# Mutating an antibody Fv against ribosomal protein bS6

The target was small ribosomal subunit protein bS6 from Bacteria candidate phyla: MKYEIMAIYKNDLGEEGAANLSKKMQEIITSLGAKVVETNFWGRRKFAYEINHSTEGFYDVISIECESSIVAKLRVKLNLLSGLVRYLITAQK

The starting Fv, with heavy (HC) and light (LC) chains each numbered sequentially: VH: EVQLVESGGGLVQPGGSLRLSCAASGFTFDDYIMHWVRQAPGKGLEWVAYINPEEGSTDYADSVKGRFTISADTSKNTAYLQMNSLRAEDTAVYYCSRIALEAIFGPGFDYWGQGTLVTVSS VL: DIQMTQSPSSLSASVGDRVTITCRASQAILKFLAWYQQKPGKAPKLLIYAIDYLESGVPSRFSGSGSGTDFTLTISSLQPEDFATYYCQSHFSGNTFGQGTKVEIK

Predicted complex (target, then binder):
């Protein structure tokens, strides 16, 4: 089943730090048995309002393929990931 | 129950000033970004301003920058909109609303007050 | 800033009709798209957020879809209480509403 992960990384990571966290995100995904189908690193963008003491952050979109049972395990890992400000996992049809 | 109650609207002459209040209850005020959104008679919705009450950060629509100031008093769970140098095009119903800090991907404006009418006319 | 363009500006429909309203963003907005319903003299009410998430208490006849710059609100079987004005809204990089779509009884 296909899922999309939208992620926001901390602004103070900088471009290189955010790219490294994106790679770490992908490693976590594959370590759980999910397949990374596509990535789209949007880079730094202005927020609609201040979040975590910043008005900007790095947006990343990762498309994955996995069993639905893996999504819960992924949420557990992502909730503990330093530098990840917010994320949203949605099922794709 | 979440409630947002706007007050302070009224009739004012061009160039005048008005201060709107948005009294909030039923939720942890500091967990939300407070917003003002306005609607001119017969027109659509226009975002005006936000404040993060915890950090004090603000932003404004270009149409009101330099004339309007949003503020908050967390001890009173209240957001304010100070409107200076009012113009006829500022005539609108002014709504306050909220967006959860934790939910950047979550709900947009999930609760709205009933609005307060500001009329700017000679 | 991002511009949101709704189509149509108004429509007339009968109870039981399937109604489709579109919203186009001037640039991609990821999933930062919400839909609101507003009845005359009332505050807007959130219907849908993150493109296709139904707000609590909103009837299942409402649905959202889309991606990138093109988004759709669908009412599968229009009810009498659905005659209202509908707004899309982006909160990607700013807060912008579409101009509204008025749904009227035919």
């Amino acid at each position: 089943m296909k899922y999309e992960i939208m992620a926001i990384y901390k602004n103070d990571l900088g471009e290189e730090g955010a790219a490294n966290l994106s790679k770490k995100m992908q490693e976590i995904i594959t370590s759980l048995g999910a397949k990374v189908v596509e990535t789209n690193f949007w880079g730094r963008r202005k927020f609609a309002y201040e979040i975590n003491h910043s008005t900007e952050g790095f947006y990343d979109v990762i498309s994955i393929e996995c069993e639905s049972s893996i999504v819960a395990k992924l949420r557990v890992k992502l909730n503990l990931l330093s530098g990840l400000v917010r994320y949203l996992i949605t099922a794709q049809k | 129950e979440v409630q947002l109650v706007e007050s302070g609207g009224g009739l004012v002459q061009p160039g005048g000033s008005l201060r709107l209040s948005c009294a909030a209850s039923g939720f942890t005020f500091d967990d939300y970004i407070m917003h003002w959104v306005r609607q001119a008679p017969g027109k659509g919705l226009e975002w005006v301003a936000y404040i993060n009450p915890e950090e004090g950060s603000t932003d404004y629509a270009d149409s009101v920058k330099g004339r309007f100031t949003i503020s908050a008093d967390t001890s009173k769970n209240t957001a304010y909109l100070q409107m200076n140098s009012l113009r006829a095009e500022d005539t609108a119903v002014y709504y306050c609303s909220r967006i959860a800090l934790e939910a950047i991907f979550g709900p947009g404006f999930d609760y709205w007050g009933q609005g307060t009418l500001v009329t700017v006319s000679s | 800033d991002i511009q949101m363009t709704q189509s149509p500006s108004s429509l007339s429909a009968s109870v039981g009709d399937r109604v489709t309203i579109t919203c186009r963003a001037s640039q991609a907005i990821l999933k930062f798209l919400a839909w609101y319903q507003q009845k005359p003299g009332k505050a807007p009410k959130l219907l849908i957020y993150a493109i296709d998430y139904l707000e609590s208490g909103v009837p299942s006849r409402f649905s959202g879809s889309g991606s990138g710059t093109d988004f759709t609100l669908t009412i599968s079987s229009l009810q009498p209480e659905d005659f209202a004005t509908y707004y899309c809204q982006s909160h990607f990089s700013g807060n912008t509403f579409g101009q509204g779509t008025k749904v009227e009884i035919k």

Every structure and effect described here was predicted by computation, and none was measured.

## Step 1: HC Y50→D

Basically, HC Y50→D pushed predicted binding downward relative to the starting design, which remained the template. In CDR-H2, the tyrosine had packed on target Y49 and hydrogen-bonded to the backbone of target E50. Aspartate gave no reliable pose, perhaps because it was too short for either role.

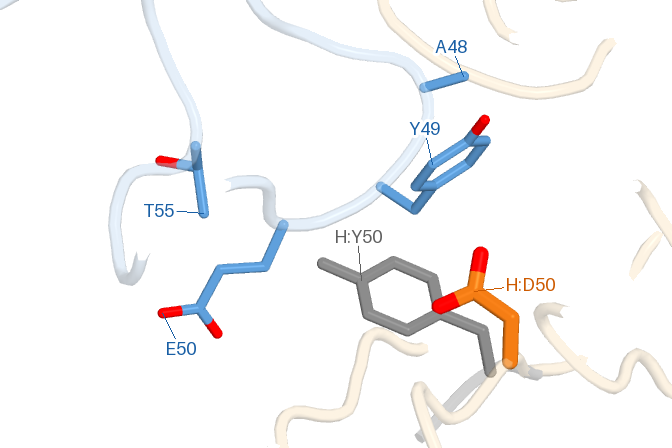
HC Y50→D near target A48, Y49, E50 and T55, with the old side chain gray, the new one orange and target residues blue. Only one of the repeated predictions is pictured each time, with dashes for its possible hydrogen bonds; the text counts only contacts that most of the models share.

## Step 2: HC E55→R

The HC E55→R change seemed to help predicted binding and entered the template. The CDR-H2 glutamate had sat close to target E50, another negative charge. Arginine turned that likely repulsion into a salt bridge while keeping the packing and hydrogen bond with target H53.

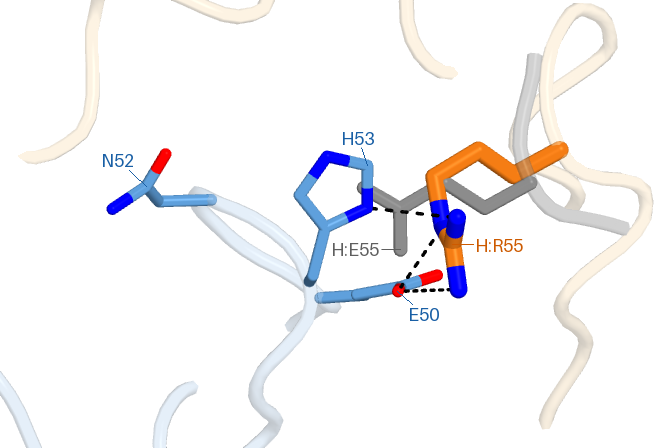
HC E55→R beside target E50, N52 and H53.

## Step 3: HC E54→Y and LC F32→L

The variant with HC E54→Y and LC F32→L showed better predicted binding and became the template. HC position 54 made no lasting contact either way, and leucine gave up the CDR-L1 phenylalanine's packing on target M6 and Y59. Meanwhile, HC F105 reached target Y59, and HC L101 and I104 engaged target Y49. The smaller residue may have let CDR-H3 settle closer, but neither mutation was tested alone.

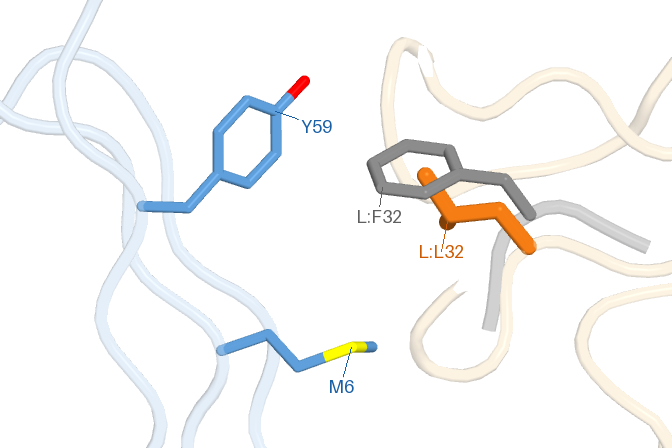
LC F32→L beside target M6 and Y59.

## Step 4: HC Y50→D, HC L101→P and LC F92→A

With HC Y50→D, HC L101→P and LC F92→A, modelled binding was far weaker than the template's, and the variant was dropped. No dependable pose emerged. Besides repeating step 1, it put proline where the CDR-H3 backbone had hydrogen-bonded to target Y49, and removed a CDR-L3 ring that had packed on target W42, R45 and Y59. Any of these could have contributed.

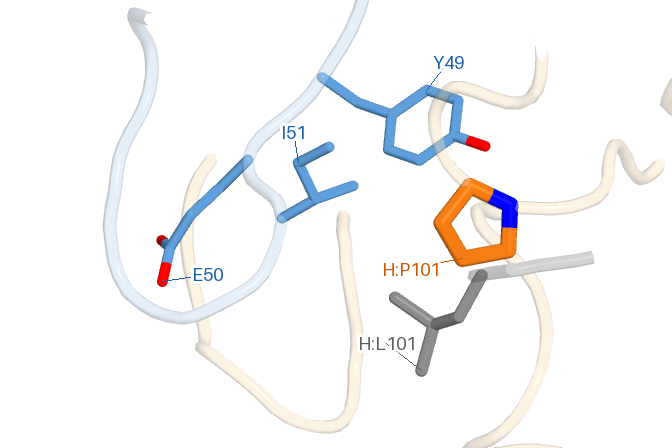
HC L101→P laid onto the earlier design's pose, near target Y49, E50 and I51.

## Step 5: HC P53→T

The predicted outcome for HC P53→T was a large loss, so proline stayed. Neither residue held a steady target contact. HC E102 gained a salt bridge to target R86, while HC L101 lost its backbone hydrogen bond to target Y49. That exchange hardly explained so large a drop; proline may have been holding CDR-H2 in shape.

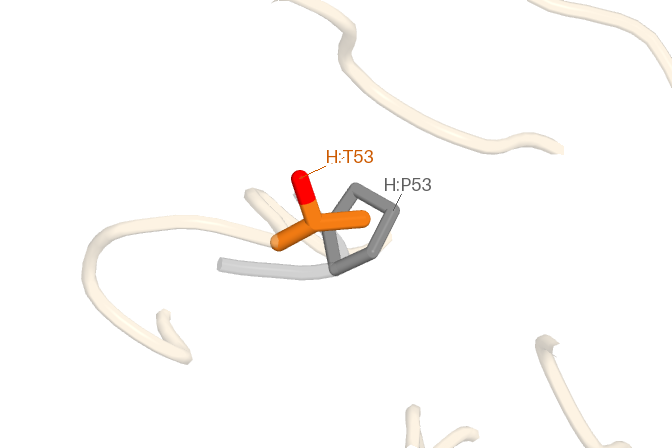
HC P53→T, with no target residue near enough to draw.

## Step 6: HC I104→K, LC S93→Y and LC G94→E

Together, HC I104→K, LC S93→Y and LC G94→E made the Fv bind far worse in the prediction, and none was kept. The CDR-H3 isoleucine had packed on target I8, Y49, I51 and R86, whereas lysine only grazed the surface. LC Y93 packed on target K46, and LC E94 made little contact. The pose shifted, and the HC A100 and L101 backbones lost hydrogen bonds to target Y49. A charge in a largely hydrophobic site was one plausible cause.

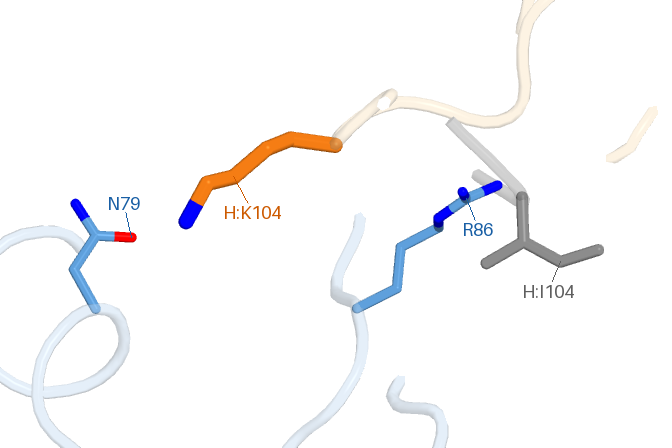
HC I104→K near target N79 and R86, with the old binder laid onto the new pose.

## Step 7: HC A100→P, LC K31→R and LC H91→Q

Combining HC A100→P, LC K31→R and LC H91→Q pushed predicted binding upward, and all three joined the template. Proline lost alanine's backbone hydrogen bond to target Y49, arginine traded a salt bridge with target E4 for packing on target M6 and T90, and LC position 91 remained peripheral. HC H35 now packed on target Y49 and HC N52 hydrogen-bonded to target E50, although HC L101 and I104 lost contacts. No single mutation could be credited.

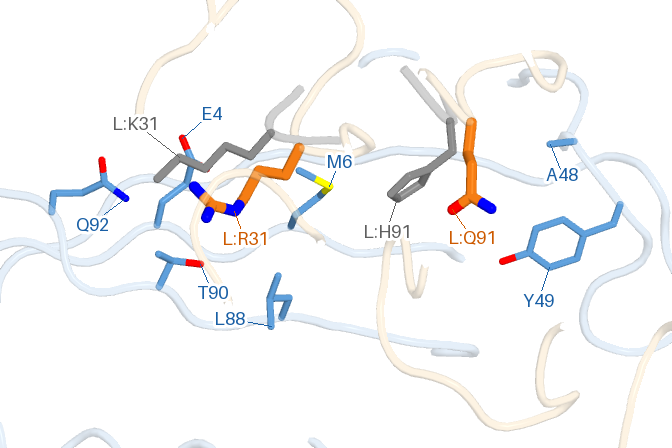
LC K31→R and LC H91→Q among target E4, M6, A48, Y49, L88, T90 and Q92.

## Step 8: HC Y50→D and LC R31→L

Pairing HC Y50→D with LC R31→L seemed to hurt predicted binding badly, and the template stood. No credible pose remained. The tyrosine's hold on target A48, Y49 and E50 was removed along with the arginine that had lain against target M6 and T90, so leucine's own effect was unclear.

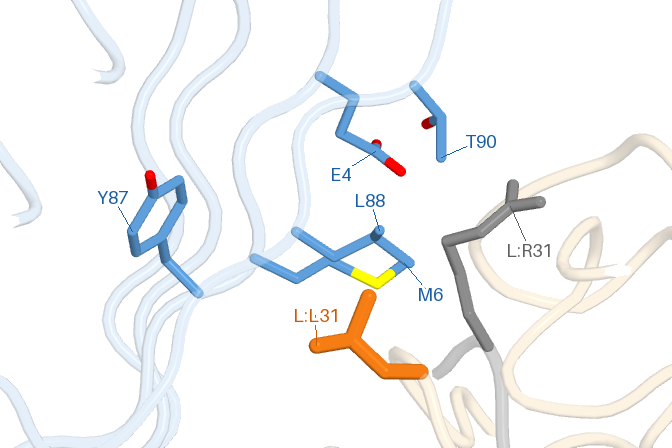
LC R31→L near target E4, M6, Y87, L88 and T90.

## Step 9: LC S93→E

The LC S93→E variant showed better modelled binding and was carried forward. The CDR-L3 serine had only brushed target K46, F47 and A48. The longer, negatively charged glutamate packed against target R45 and formed a salt bridge with it, a natural match for this basic patch.

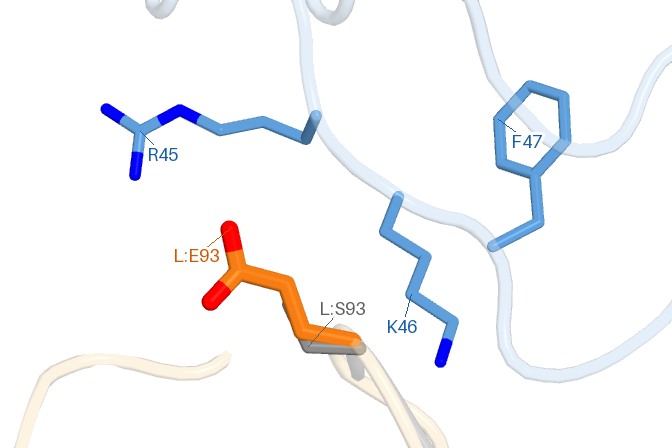
LC S93→E beside target R45, K46 and F47.

## Step 10: HC F105→M

With HC F105→M, predicted binding was stronger than the template's, and methionine was adopted. Phenylalanine had packed on target M6, I8, Y59 and L88. Methionine let go of Y59 but added target A7, R86 and Y87, suggesting that a flexible hydrophobic chain fitted these strands better than a rigid ring. LC L32 also packed on target M6, and LC Y53 gained hydrogen bonds to target T90 and the I89 backbone.

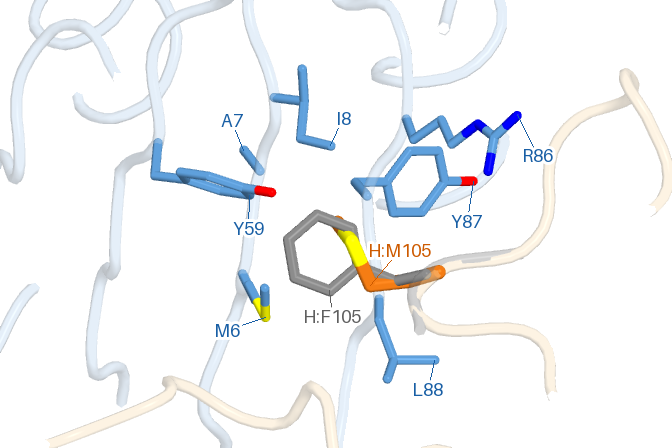
HC F105→M against target M6, A7, I8, Y59, R86, Y87 and L88.

## Step 11: LC L32→Y

The computed outcome for LC L32→Y was a loss, so leucine remained. Tyrosine kept leucine's packing on target M6 and Y59 and added a hydrogen bond to Y59. However, HC M105 lost target L88, and LC Y53 and N95 each lost a hydrogen bond to the target. The ring probably crowded its neighbours.

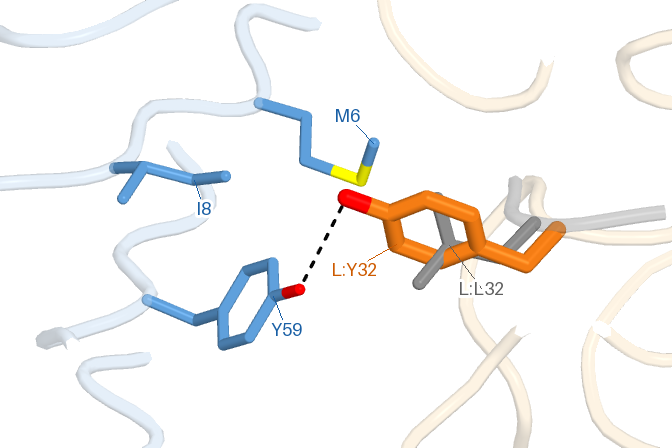
LC L32→Y beside target M6, I8 and Y59.

## Step 12: LC E93→L

LC E93→L made the Fv bind worse in the prediction and was set aside. Leucine still packed on target R45 but could not form the salt bridge. Read with step 9, this suggested that glutamate's charge mattered beyond its bulk.

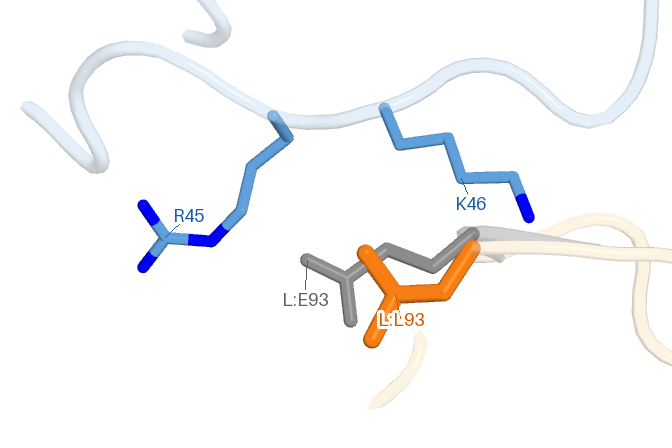
LC E93→L beside target R45 and K46.

## Step 13: HC Y50→K, HC I99→L and LC R31→Y

Introducing HC Y50→K, HC I99→L and LC R31→Y pushed predicted binding sharply downward, leaving the template unchanged. The variant could not be placed with confidence. HC Y50 and I99 had both packed on target Y49, and LC R31 on target M6 and T90, so two separate patches were altered at once.

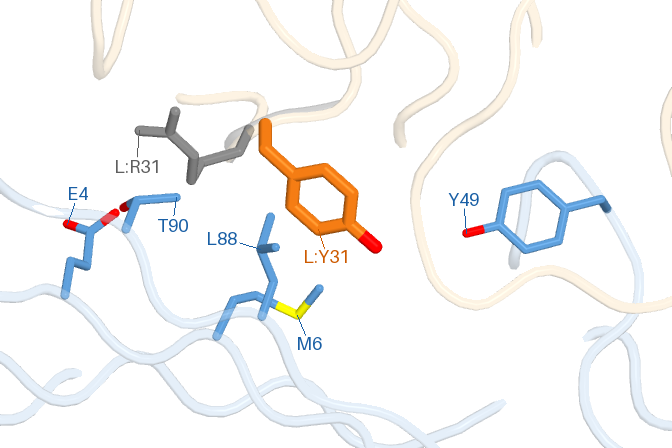
LC R31→Y near target E4, M6, Y49, L88 and T90.

## Step 14: HC A103→S, LC Y53→V and LC F92→R

The combination of HC A103→S, LC Y53→V and LC F92→R seemed to hurt modelled binding greatly and was discarded. Its pose was uncertain. HC A103 had scarcely met target R86, while LC Y53 had engaged target L88, I89 and T90. Replacing LC F92 removed a ring from target W42, R45 and Y59 and may have set arginine against a like charge, though that effect was not isolated.

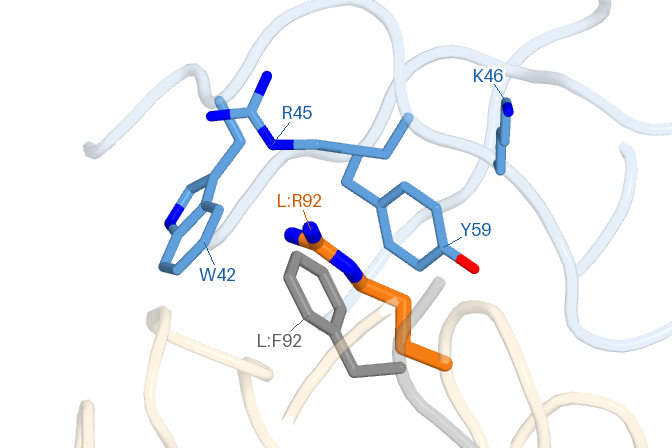
LC F92→R near target W42, R45, K46 and Y59.

## Step 15: LC Y53→Q

The LC Y53→Q variant showed better predicted binding and became the template. In CDR-L2, glutamine surrendered tyrosine's packing on target L88 and its hydrogen bonds, only skimming target T90. HC H35 also left target Y49. In return, LC R31 formed a salt bridge with target E4 and the HC E102 backbone hydrogen-bonded to target R86, so the benefit was probably indirect.

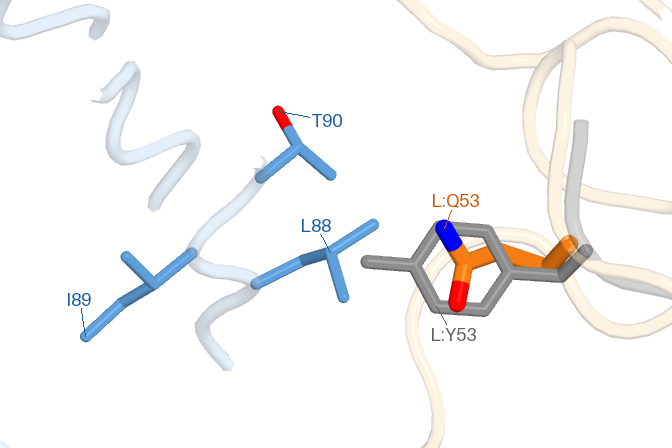
LC Y53→Q beside target L88, I89 and T90.

## Step 16: HC Y50→L and LC L32→Q

With HC Y50→L and LC L32→Q, expected binding was far weaker than the template's, and neither was retained. HC L50 still packed on target Y49 but lost target A48 and the bond to the E50 backbone. LC Q32 exchanged hydrophobic packing for a hydrogen bond to target Y59. Backbone bonds to target R86 also moved from HC E102 and I104 to HC A103. Either mutation could have been responsible.

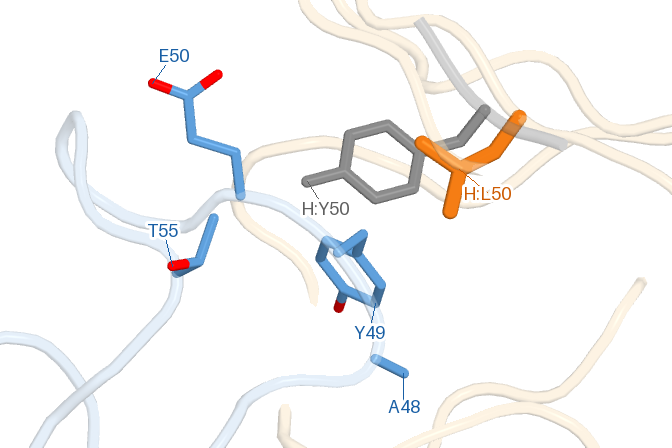
HC Y50→L near target A48, Y49, E50 and T55.

## Step 17: HC Y50→F, HC I104→L and LC L32→I

The predicted outcome for HC Y50→F, HC I104→L and LC L32→I was a large loss, and the template held. Phenylalanine preserved packing on target A48 and Y49 but lacked the hydroxyl to bond the target E50 backbone. HC L104 packed on target L88 in place of a backbone bond to target R86, while LC I32 kept leucine's partners. HC M105 lost target L88. Even these conservative changes were costly together.

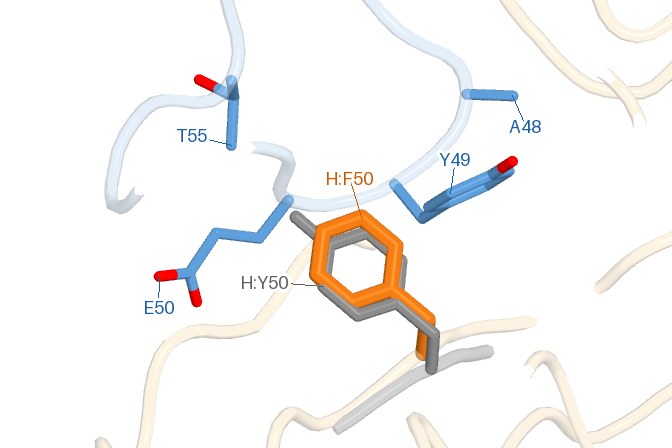
HC Y50→F near target A48, Y49, E50 and T55.

## Step 18: HC D59→N, LC F92→W and LC E93→Q

HC D59→N, LC F92→W and LC E93→Q made the Fv bind far worse in the prediction and were not kept. Tryptophan retained phenylalanine's partners, but the amides erased the salt bridges from HC D59 to target K46 and from LC E93 to target R45. CDR-H3 bonds to target R86 also rearranged. Lost charge pairing was a likely contributor.

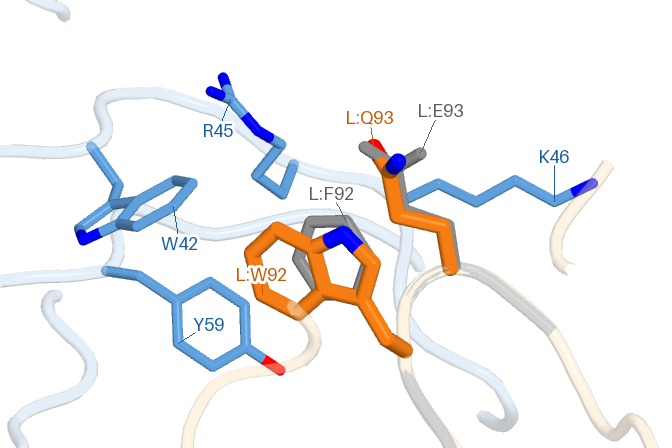
LC F92→W and LC E93→Q beside target W42, R45, K46 and Y59.

## What this target wants

The best design was the template from step 15, with a confidently modelled interface and far better predicted binding than the start. It carried HC E54→Y, E55→R, A100→P and F105→M, plus LC K31→R, F32→L, Y53→Q, H91→Q and S93→E.

Its sequence: VH: EVQLVESGGGLVQPGGSLRLSCAASGFTFDDYIMHWVRQAPGKGLEWVAYINPYRGSTDYADSVKGRFTISADTSKNTAYLQMNSLRAEDTAVYYCSRIPLEAIMGPGFDYWGQGTLVTVSS VL: DIQMTQSPSSLSASVGDRVTITCRASQAILRLLAWYQQKPGKAPKLLIYAIDQLESGVPSRFSGSGSGTDFTLTISSLQPEDFATYYCQSQFEGNTFGQGTKVEIK

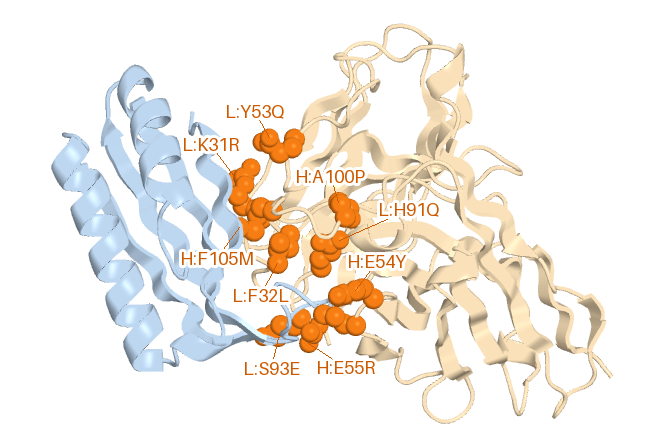
The whole final complex, with the target pale blue, the binder pale orange and side chains that differ from the start as orange spheres.

The predictions favored tyrosine at HC 50, packing on target Y49 alongside HC I33 and I99 and bonding to the target E50 backbone. Every variant replacing it fared worse, though only aspartate was tested alone. The strands around target M6 and I8 suited flexible or modest hydrophobic residues, HC M105 and LC L32. The best design also kept aromatic LC F92 on target W42, R45 and Y59, and CDR-H3 backbone bonds to target R86.

Around these patches, the predictions favored complementary charges. The evidence was clearest for HC R55 with target E50 and LC E93 with target R45, and less direct for HC D59 with target K46 and LC R31 with target E4. They argued against an acid at HC 55, tyrosine at LC 32, neutralizing the acids facing target R45 and K46, and swapping HC P53 for threonine. More direct contact was not always preferred: at LC 53, a barely engaged glutamine outperformed a well-connected tyrosine.